A minibinder for a Bacteroidota folate-pathway pyrophosphokinase

The target is 2-amino-4-hydroxy-6-hydroxymethyldihydropteridine pyrophosphokinase from Bacteroidota. All structures and outcomes here are computed, so even the plausible ones await experimental testing.

Target sequence: MNRAVLLLGSNKGDSESILKIAVAALSSLANPQSKMVLSSIYESEPWGFDADRWFLNMAVIMETPMSAGELLSEILKIEARLGRVRDKTQSRSLREVRSAYNSREIDIDIILFNSEIIQEDSLIVPHPRMHLRRFVLEPIVQIAPDDIHPGFNLTLLRLLEKCKDTSVVRRLS

Starting design: MRLFNSRYGRGQRTAEEWFDFQDKVQAMSKEELVEKAKTDPEFLDVFLDYLASGLRAENFLEWLKKQ

Structure prediction before any mutation:
Amino acid sequence: MNRAVLLLGSNKGDSESILKIAVAALSSLANPQSKMVLSSIYESEPWGFDADRWFLNMAVIMETPMSAGELLSEILKIEARLGRVRDKTQSRSLREVRSAYNSREIDIDIILFNSEIIQEDSLIVPHPRMHLRRFVLEPIVQIAPDDIHPGFNLTLLRLLEKCKDTSVVRRLS
Amino acid sequence: MRLFNSRYGRGQRTAEEWFDFQDKVQAMSKEELVEKAKTDPEFLDVFLDYLASGLRAENFLEWLKKQ
């Protein structure tokens, strides 16, 4: 049985409903004999550039018999069902990422998987940028403050204390 | 190039290299960031990964178009 720490993110608007639907989908992948642990929902503004673009994030701890690769595969299916980022061109031109801007979307990221370090073309765990941003650290620290980041050998609480990101992150519930 | 999914990161930067990148971008004014993002595709790719989520990268791109 494996333990995953996940971060969910969605745009403000329908975002609370999208988060709830995503949690329900994740519960079908989880060990039915254990409860998923959910953080509060947090609201954040990436750079203060556009106040109408606030995000909602929440963290989830779940147990699953799946490997990290299998979990990622199922996460990608959940993301596709709830919304899509589609590149319909043969190039990844930044000028033509049209469907990404208008899709109803959710991000589900694997932050930690057991105490493993995974460095594969399709998956890097721990998330390689989790230590940089408060919108990542605040929710995960709420529910897993004493978890150890296997790369830094520091608790998640300690990573949050050291975080240099001054972005505003507000707990909503 | 990955625009929208940080979990597909290729491990091109260490944790310390990400701290260095963060220090660099946090020292930039908004005007400097806009100019760099518009004129340097490699910088833009790294900055989109720095944002740590696909949705945040999309929001930045939408904002950038208005600048």
């Amino acid at each position: 049985m494996n333990r995953a720490v996940l971060l969910l993110g969605s745009n403000k608007g329908d975002s609370e409903s999208i988060l709830k639907i995503a949690v329900a989908a994740l519960s079908s992948l989880a060990n039915p004999q254990s409860k998923m642990v959910l953080s509060s929902i947090y609201e954040s503004e990436p750079w203060g550039f556009d106040a109408d673009r606030w995000f909602l994030n929440m963290a989830v701890i779940m147990e699953t018999p799946m490997s990290a690769g299998e979990l990622l595969s199922e996460i990608l299916k959940i993301e596709a069902r709830l919304g899509r980022v589609r590149d319909k061109t043969q190039s990844r031109s930044l000028r033509e990422v049209r469907s990404a801007y208008n899709s109803r979307e959710i991000d589900i990221d694997i932050i930690l998987f057991n105490s493993e370090i995974i460095q594969e073309d399709s998956l890097i765990v721990p998330h390689p940028r989790m230590h940089l941003r408060r919108f990542v650290l605040e929710p995960i620290v709420q529910i897993a403050p004493d978890d150890i980041h296997p790369g830094f050998n520091l608790t998640l609480l300690r990573l949050l204390e050291k975080c240099k990101d001054t972005s505003v992150v507000r707990r909503l519930s | 190039m990955r625009l929208f999914n940080s979990r597909y990161g290729r491990g091109q930067r260490t944790a310390e290299e990400w701290f260095d990148f963060q220090d660099k971008v946090q020292a930039m004014s908004k005007e400097e960031l806009v100019e760099k993002a518009k004129t340097d595709p490699e910088f833009l790719d790294v900055f989109l990964d720095y944002l740590a989520s696909g949705l945040r990268a999309e929001n930045f791109l939408e904002w950038l178009k208005k600048q």

The 67-residue helical binder sets helix 2 against the target's Arg129, His131 and Leu132. Binder Tyr50, in helix 4, rests on target Leu132 and Arg133, while helix 5 reaches the target's Phe55, Asn57 and Asp107. Substitutions are always in the binder. Each variant is compared with the template, the best design so far.

Variant 1. With F4D, Y50H and L61Y, predicted binding is much weaker. Binder Tyr50 loses its seat on target Leu132 and Arg133, as the variant has no reliable placement. In the template, binder Leu61 meets target Tyr101 and loop residue Phe4 has no lasting partner. The substitutions' effects cannot be separated.

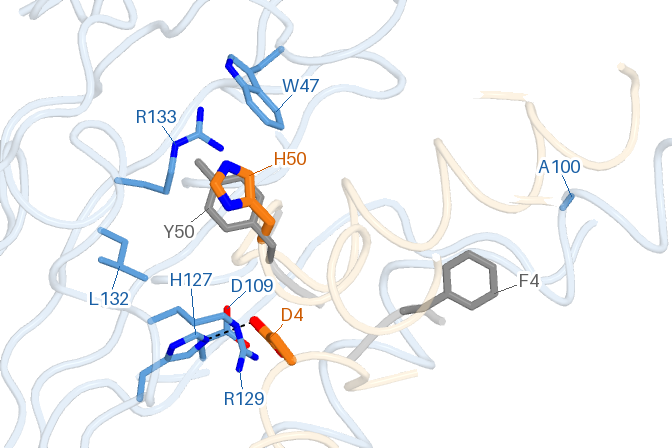
Y50H and F4D, with old side chains gray, new ones orange and target residues, including Leu132 and Arg133, blue. These views use one predicted model apiece and draw its polar contacts as dashes; some don't hold up in repeat predictions, and the text doesn't count them.

Variant 2. G54P is expected to reduce affinity sharply. Binder Gly54, at the start of helix 5, hydrogen-bonds through its backbone to target Asp107. Proline lacks an amide hydrogen and restricts the backbone, either of which could explain why docking becomes uncertain.

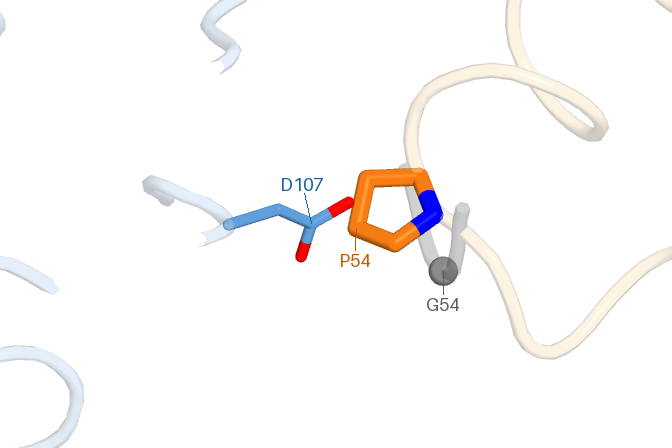
G54P laid onto the template's pose, with target Asp107.

Variant 3. S53K is predicted to be strongly deleterious. Binder Ser53, in the loop before helix 5, only grazes target Asp107. Lysine might seem a good partner for that acid, but no dependable pose emerges, perhaps because a long side chain has no room.

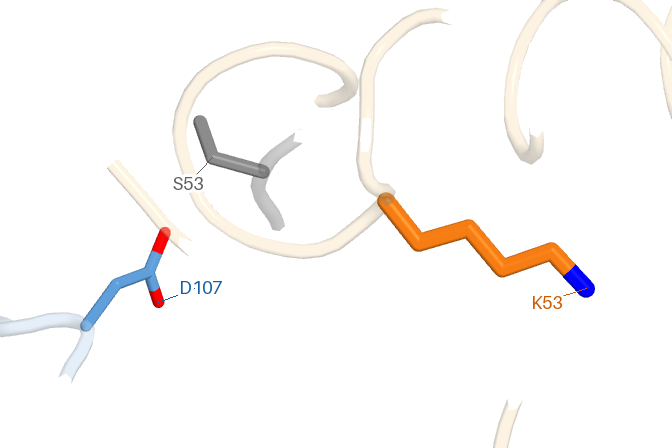
S53K laid onto the template's pose, with target Asp107.

Variant 4. W18F, Q26W and E62I together make predicted binding far weaker. In the template, binder Trp18 lies against target Arg129 and Leu132, Gln26 skims target Lys164 and Asp165, and Glu62 forms a salt bridge with target Arg53. The variant cannot be placed reliably, and the cause is unresolved.

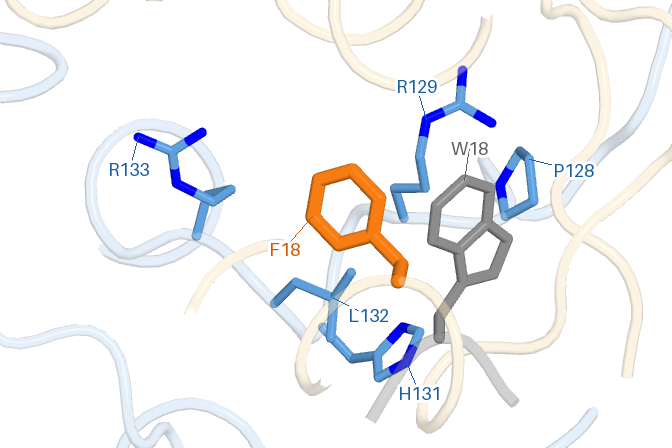
W18F laid onto the template's pose, with target Arg129, His131 and Leu132.

Variant 5. For Q22L, a large drop in affinity is expected. Binder Gln22, in helix 2, contacts target Leu132 and hydrogen-bonds to its backbone. Leucine cannot make that bond, and the loss of a clear pose suggests that it helps position the helix.

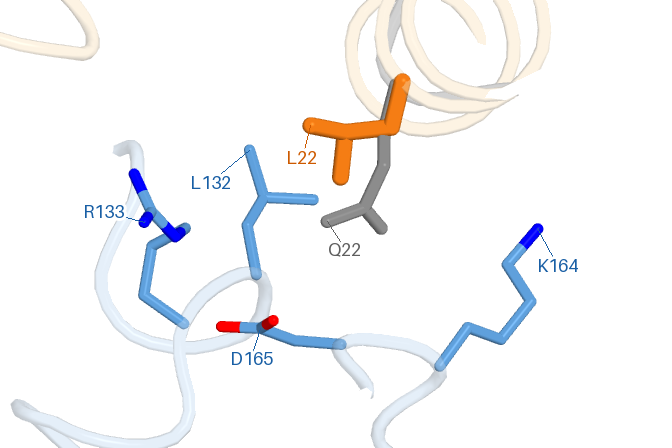
Q22L laid onto the template's pose, with target Leu132 and Arg133.

Variant 6. With E58Q, predicted binding is much stronger. Binder Glu58, in helix 5, only brushes target Tyr101, whereas Gln58 lies against target Arg104 and hydrogen-bonds to its backbone. An amide can donate a hydrogen bond where a carboxylate cannot, which may contribute. The pose also shifts: binder Gln26 bonds to target Thr166, and binder Leu55 gains target Asn11 while leaving Ile106. This variant becomes the template.

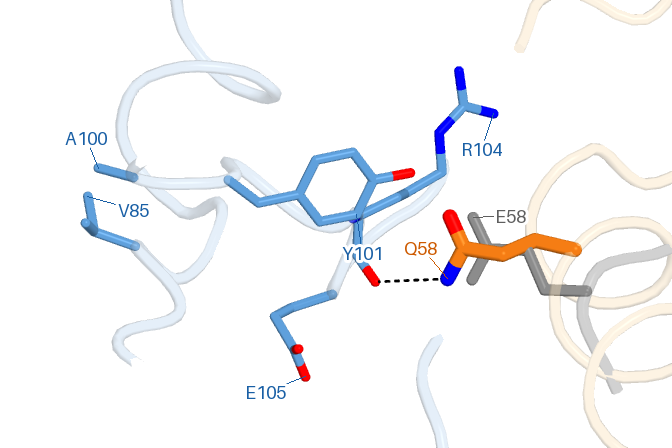
E58Q, with target Tyr101, Arg104 and Glu105.

Variant 7. Y50K is predicted to be highly deleterious. Binder Lys50 keeps tyrosine's backbone hydrogen bond to target Arg133, but loses the packing against Leu132 and Arg133 and brings a positive charge near that arginine. Both probably hurt. In the shifted pose, binder Asp49 gains a salt bridge to target Arg129, but binder Gly54 releases target Asp107.

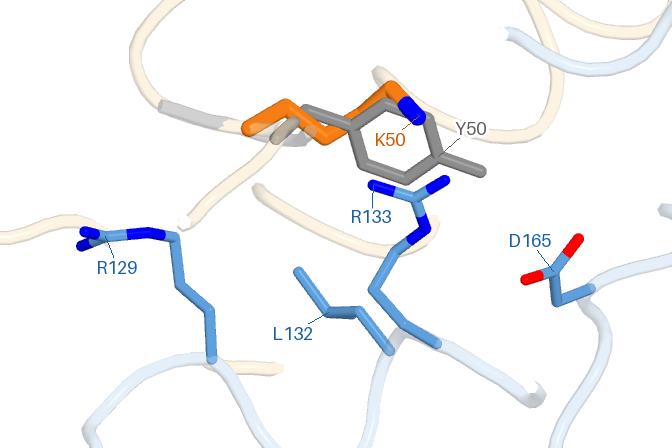
Y50K, with target Arg129, Leu132 and Arg133.

Variant 8. L3Y, F4Y and S6E are expected to reduce affinity. None of the original residues has a stable partner. Binder Tyr4 now reaches target Leu72 and Leu123, Glu6 grazes target Asp121, and Tyr3 stays free. The binder moves, gaining packing on target Trp47 but losing hydrogen bonds from helix 5 to target Asn11, Glu45 and Arg104, which may outweigh the gains.

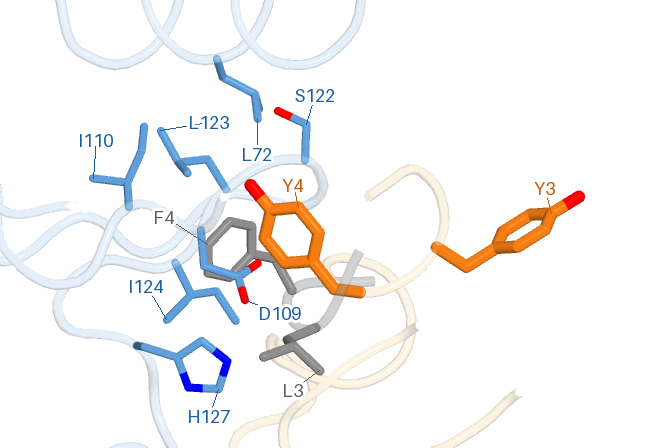
F4Y and L3Y, with target Leu72, Leu123 and Ile124.

Variant 9. Predicted binding falls steeply with D49S, Q58D and E62W. In the template, binder Asp49 contacts target Arg129, Gln58 bonds to the target's Arg104 backbone, and Glu62 has no regular partner. No credible pose remains. Restoring an acid at position 58 is a possible cause, though it is not isolated.

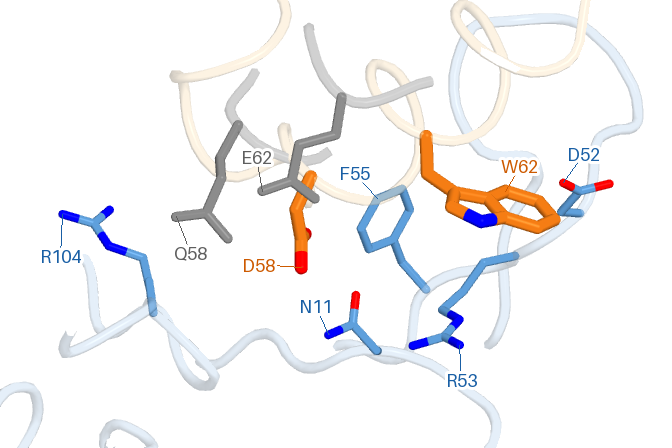
Q58D and E62W laid onto the template's pose, with target Asn11, Arg53 and Arg104.

Variant 10. M1R, L3F and R56N are predicted to be strongly deleterious. Binder Arg56, in helix 5, hydrogen-bonds to target Ser44, Asn57 and the Glu45–Trp47 backbone, and lies against Phe55 and Phe135. The shorter Asn56 only leans on target Trp47 and Phe55, and the pose shifts. At the previously free terminus, binder Arg1 pairs with target Glu79 but nears Arg104, while binder Phe3 skims target Arg129. The lost hydrogen bonds are the likeliest explanation.

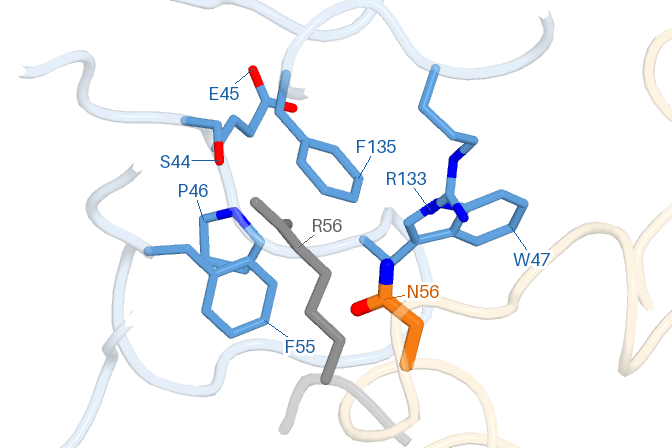
R56N, with target Ser44, Glu45, Trp47, Phe55 and Phe135.

Variant 11. F4Y, W18Q and N59S are expected to enhance affinity. Binder Tyr4 reaches target Leu72. Binder Gln18 gives up tryptophan's contact with target Arg129, keeps Leu132, and adds hydrogen bonds to His131 and the Pro128 backbone. Binder Ser59 retains asparagine's bond to target Asn11 and contact with Phe55, and adds Trp47. Binder Ala52 also gains target Phe135. The new polar contacts plausibly help, but credit is shared, and all three substitutions enter the template.

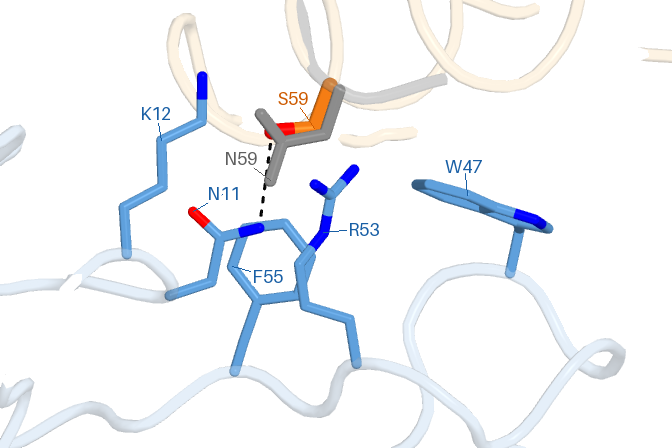
N59S, with target Asn11, Trp47 and Phe55.

Variant 12. With Q18W, D49S and W63Y, predicted binding is weaker. Binder Trp18 regains target Arg129 but forfeits the bonds to Pro128 and His131. Binder Ser49 keeps its backbone bond to target Arg129 without the packing, and Tyr63 stays on target Trp47 while trading Asp50 for Phe49. Binder Leu55 also leaves target Ser10 and Asn11. This fits a preference for glutamine at position 18 without proving it.

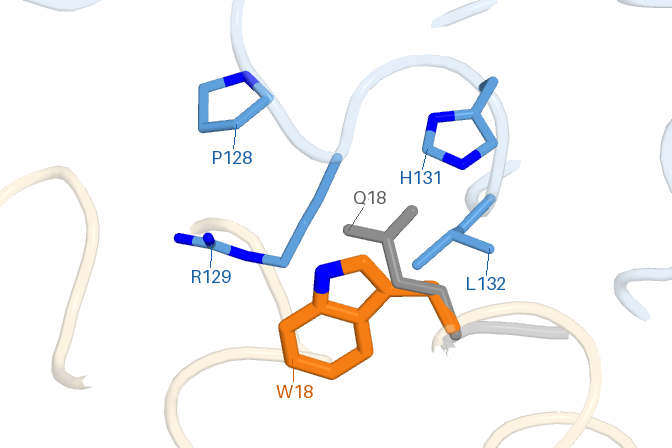
Q18W, with target Pro128, Arg129, His131 and Leu132.

Variant 13. N5E, G9R and F60L are predicted to be deleterious. Binder position 5 stays free, Arg9 merely brushes target Ile124, Pro128 and Arg129, and Leu60 meets target Trp47 as phenylalanine does. These contacts explain little. Elsewhere, binder Tyr50 loses its backbone bond to target Arg133, and binder Arg7 approaches the like-charged target Arg104.

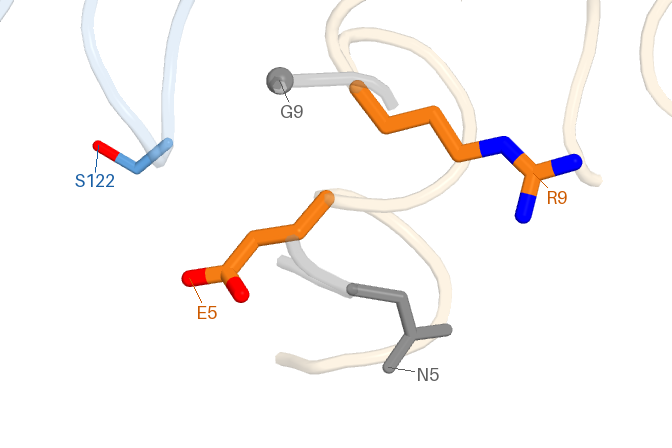
N5E and G9R, with the template laid onto the variant's pose and target Ser122 shown.

Variant 14. Q18I, K30L and R56K are expected to reduce affinity greatly. The template has binder Lys30 against target Phe49, and hydrogen bonds from both Gln18 and Arg56. Isoleucine cannot form such side-chain bonds, and lysine keeps arginine's charge without its branched set of donors. Either might account for the lack of a settled pose.

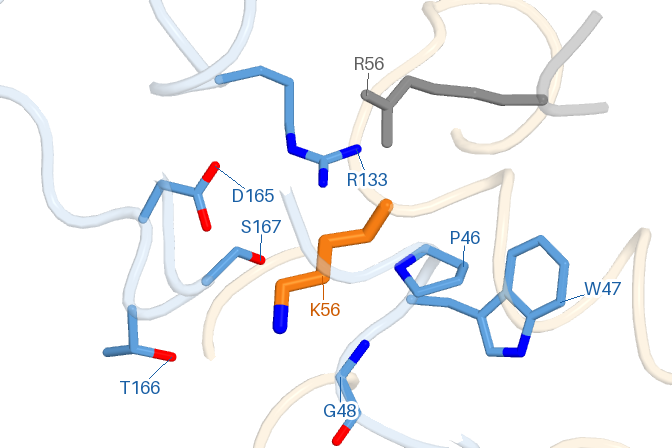
R56K laid onto the template's pose, with target Pro46, Trp47 and Arg133.

Variant 15. L3M, F47H and L55N leave predicted binding far weaker. Binder Leu3 and Phe47 only graze target Ser122 and Trp47, respectively, whereas binder Leu55 nestles among target Ser10, Asn11, Phe55 and Glu105. Making this well-packed position polar is the most plausible reason that docking becomes unreliable.

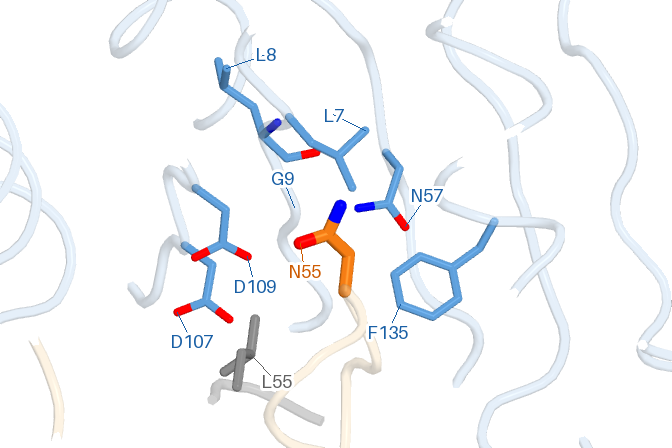
L55N laid onto the template's pose, with target Gly9, Asn57 and Asp107.

Variant 16. L33Y, D49I and Y50R are predicted to be highly deleterious. Binder Tyr33 moves from target Phe49 to Gly48, and binder Ile49 touches target Arg129 without the backbone bond. Binder Arg50 abandons target Leu132 for Trp47 and a salt bridge with Asp165, but sits near Arg133, echoing the charge conflict of Y50K. The pose shifts, and binder Gln18 loses its hydrogen bonds.

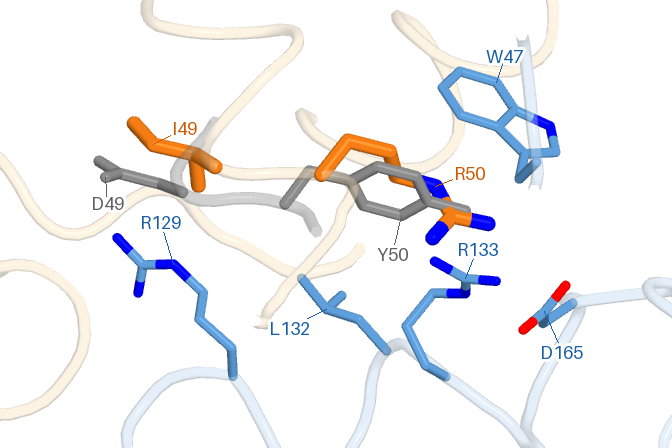
Y50R and D49I, with target Trp47, Arg129, Arg133 and Asp165.

The best design is variant 11, carrying F4Y, W18Q, E58Q and N59S. Its interface is modelled with confidence, and its predicted binding is much stronger than that of the start.

Final design: MRLYNSRYGRGQRTAEEQFDFQDKVQAMSKEELVEKAKTDPEFLDVFLDYLASGLRAQSFLEWLKKQ

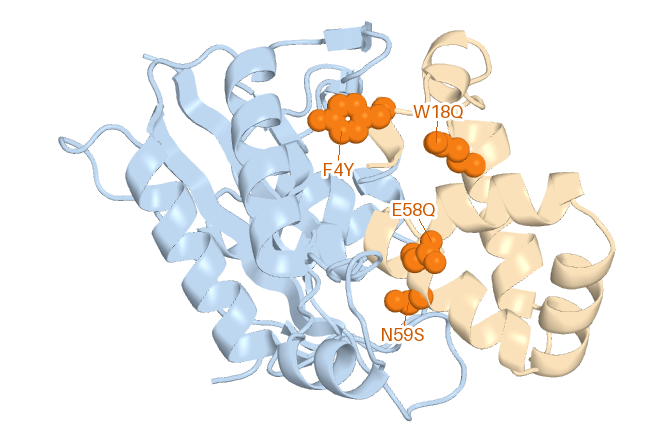
The final complex, with the target pale blue, the binder pale orange and the substituted side chains as orange spheres.

The predictions favor a binder that holds two regions of this target. Around target Pro128–Arg133, they favor glutamine at binder position 22 for the backbone hydrogen bond, tyrosine at 50 for packing and, less certainly, glutamine at 18. Around target Phe55 and Asp107, they favor serine at binder position 53 and glycine at 54. Leucine at 55 and arginine at 56 also appear important, though neither is tested alone.

Glutamine is preferred to glutamate at binder position 58, although its Arg104 contact does not persist in the final model, leaving the reason uncertain. Binder Ser59, Phe60 and Trp63 cover target Trp47. The predictions argue against a positive charge at binder position 50, lysine at 53, proline at 54, and trading hydrogen-bonding side chains in helix 2 for hydrophobic ones.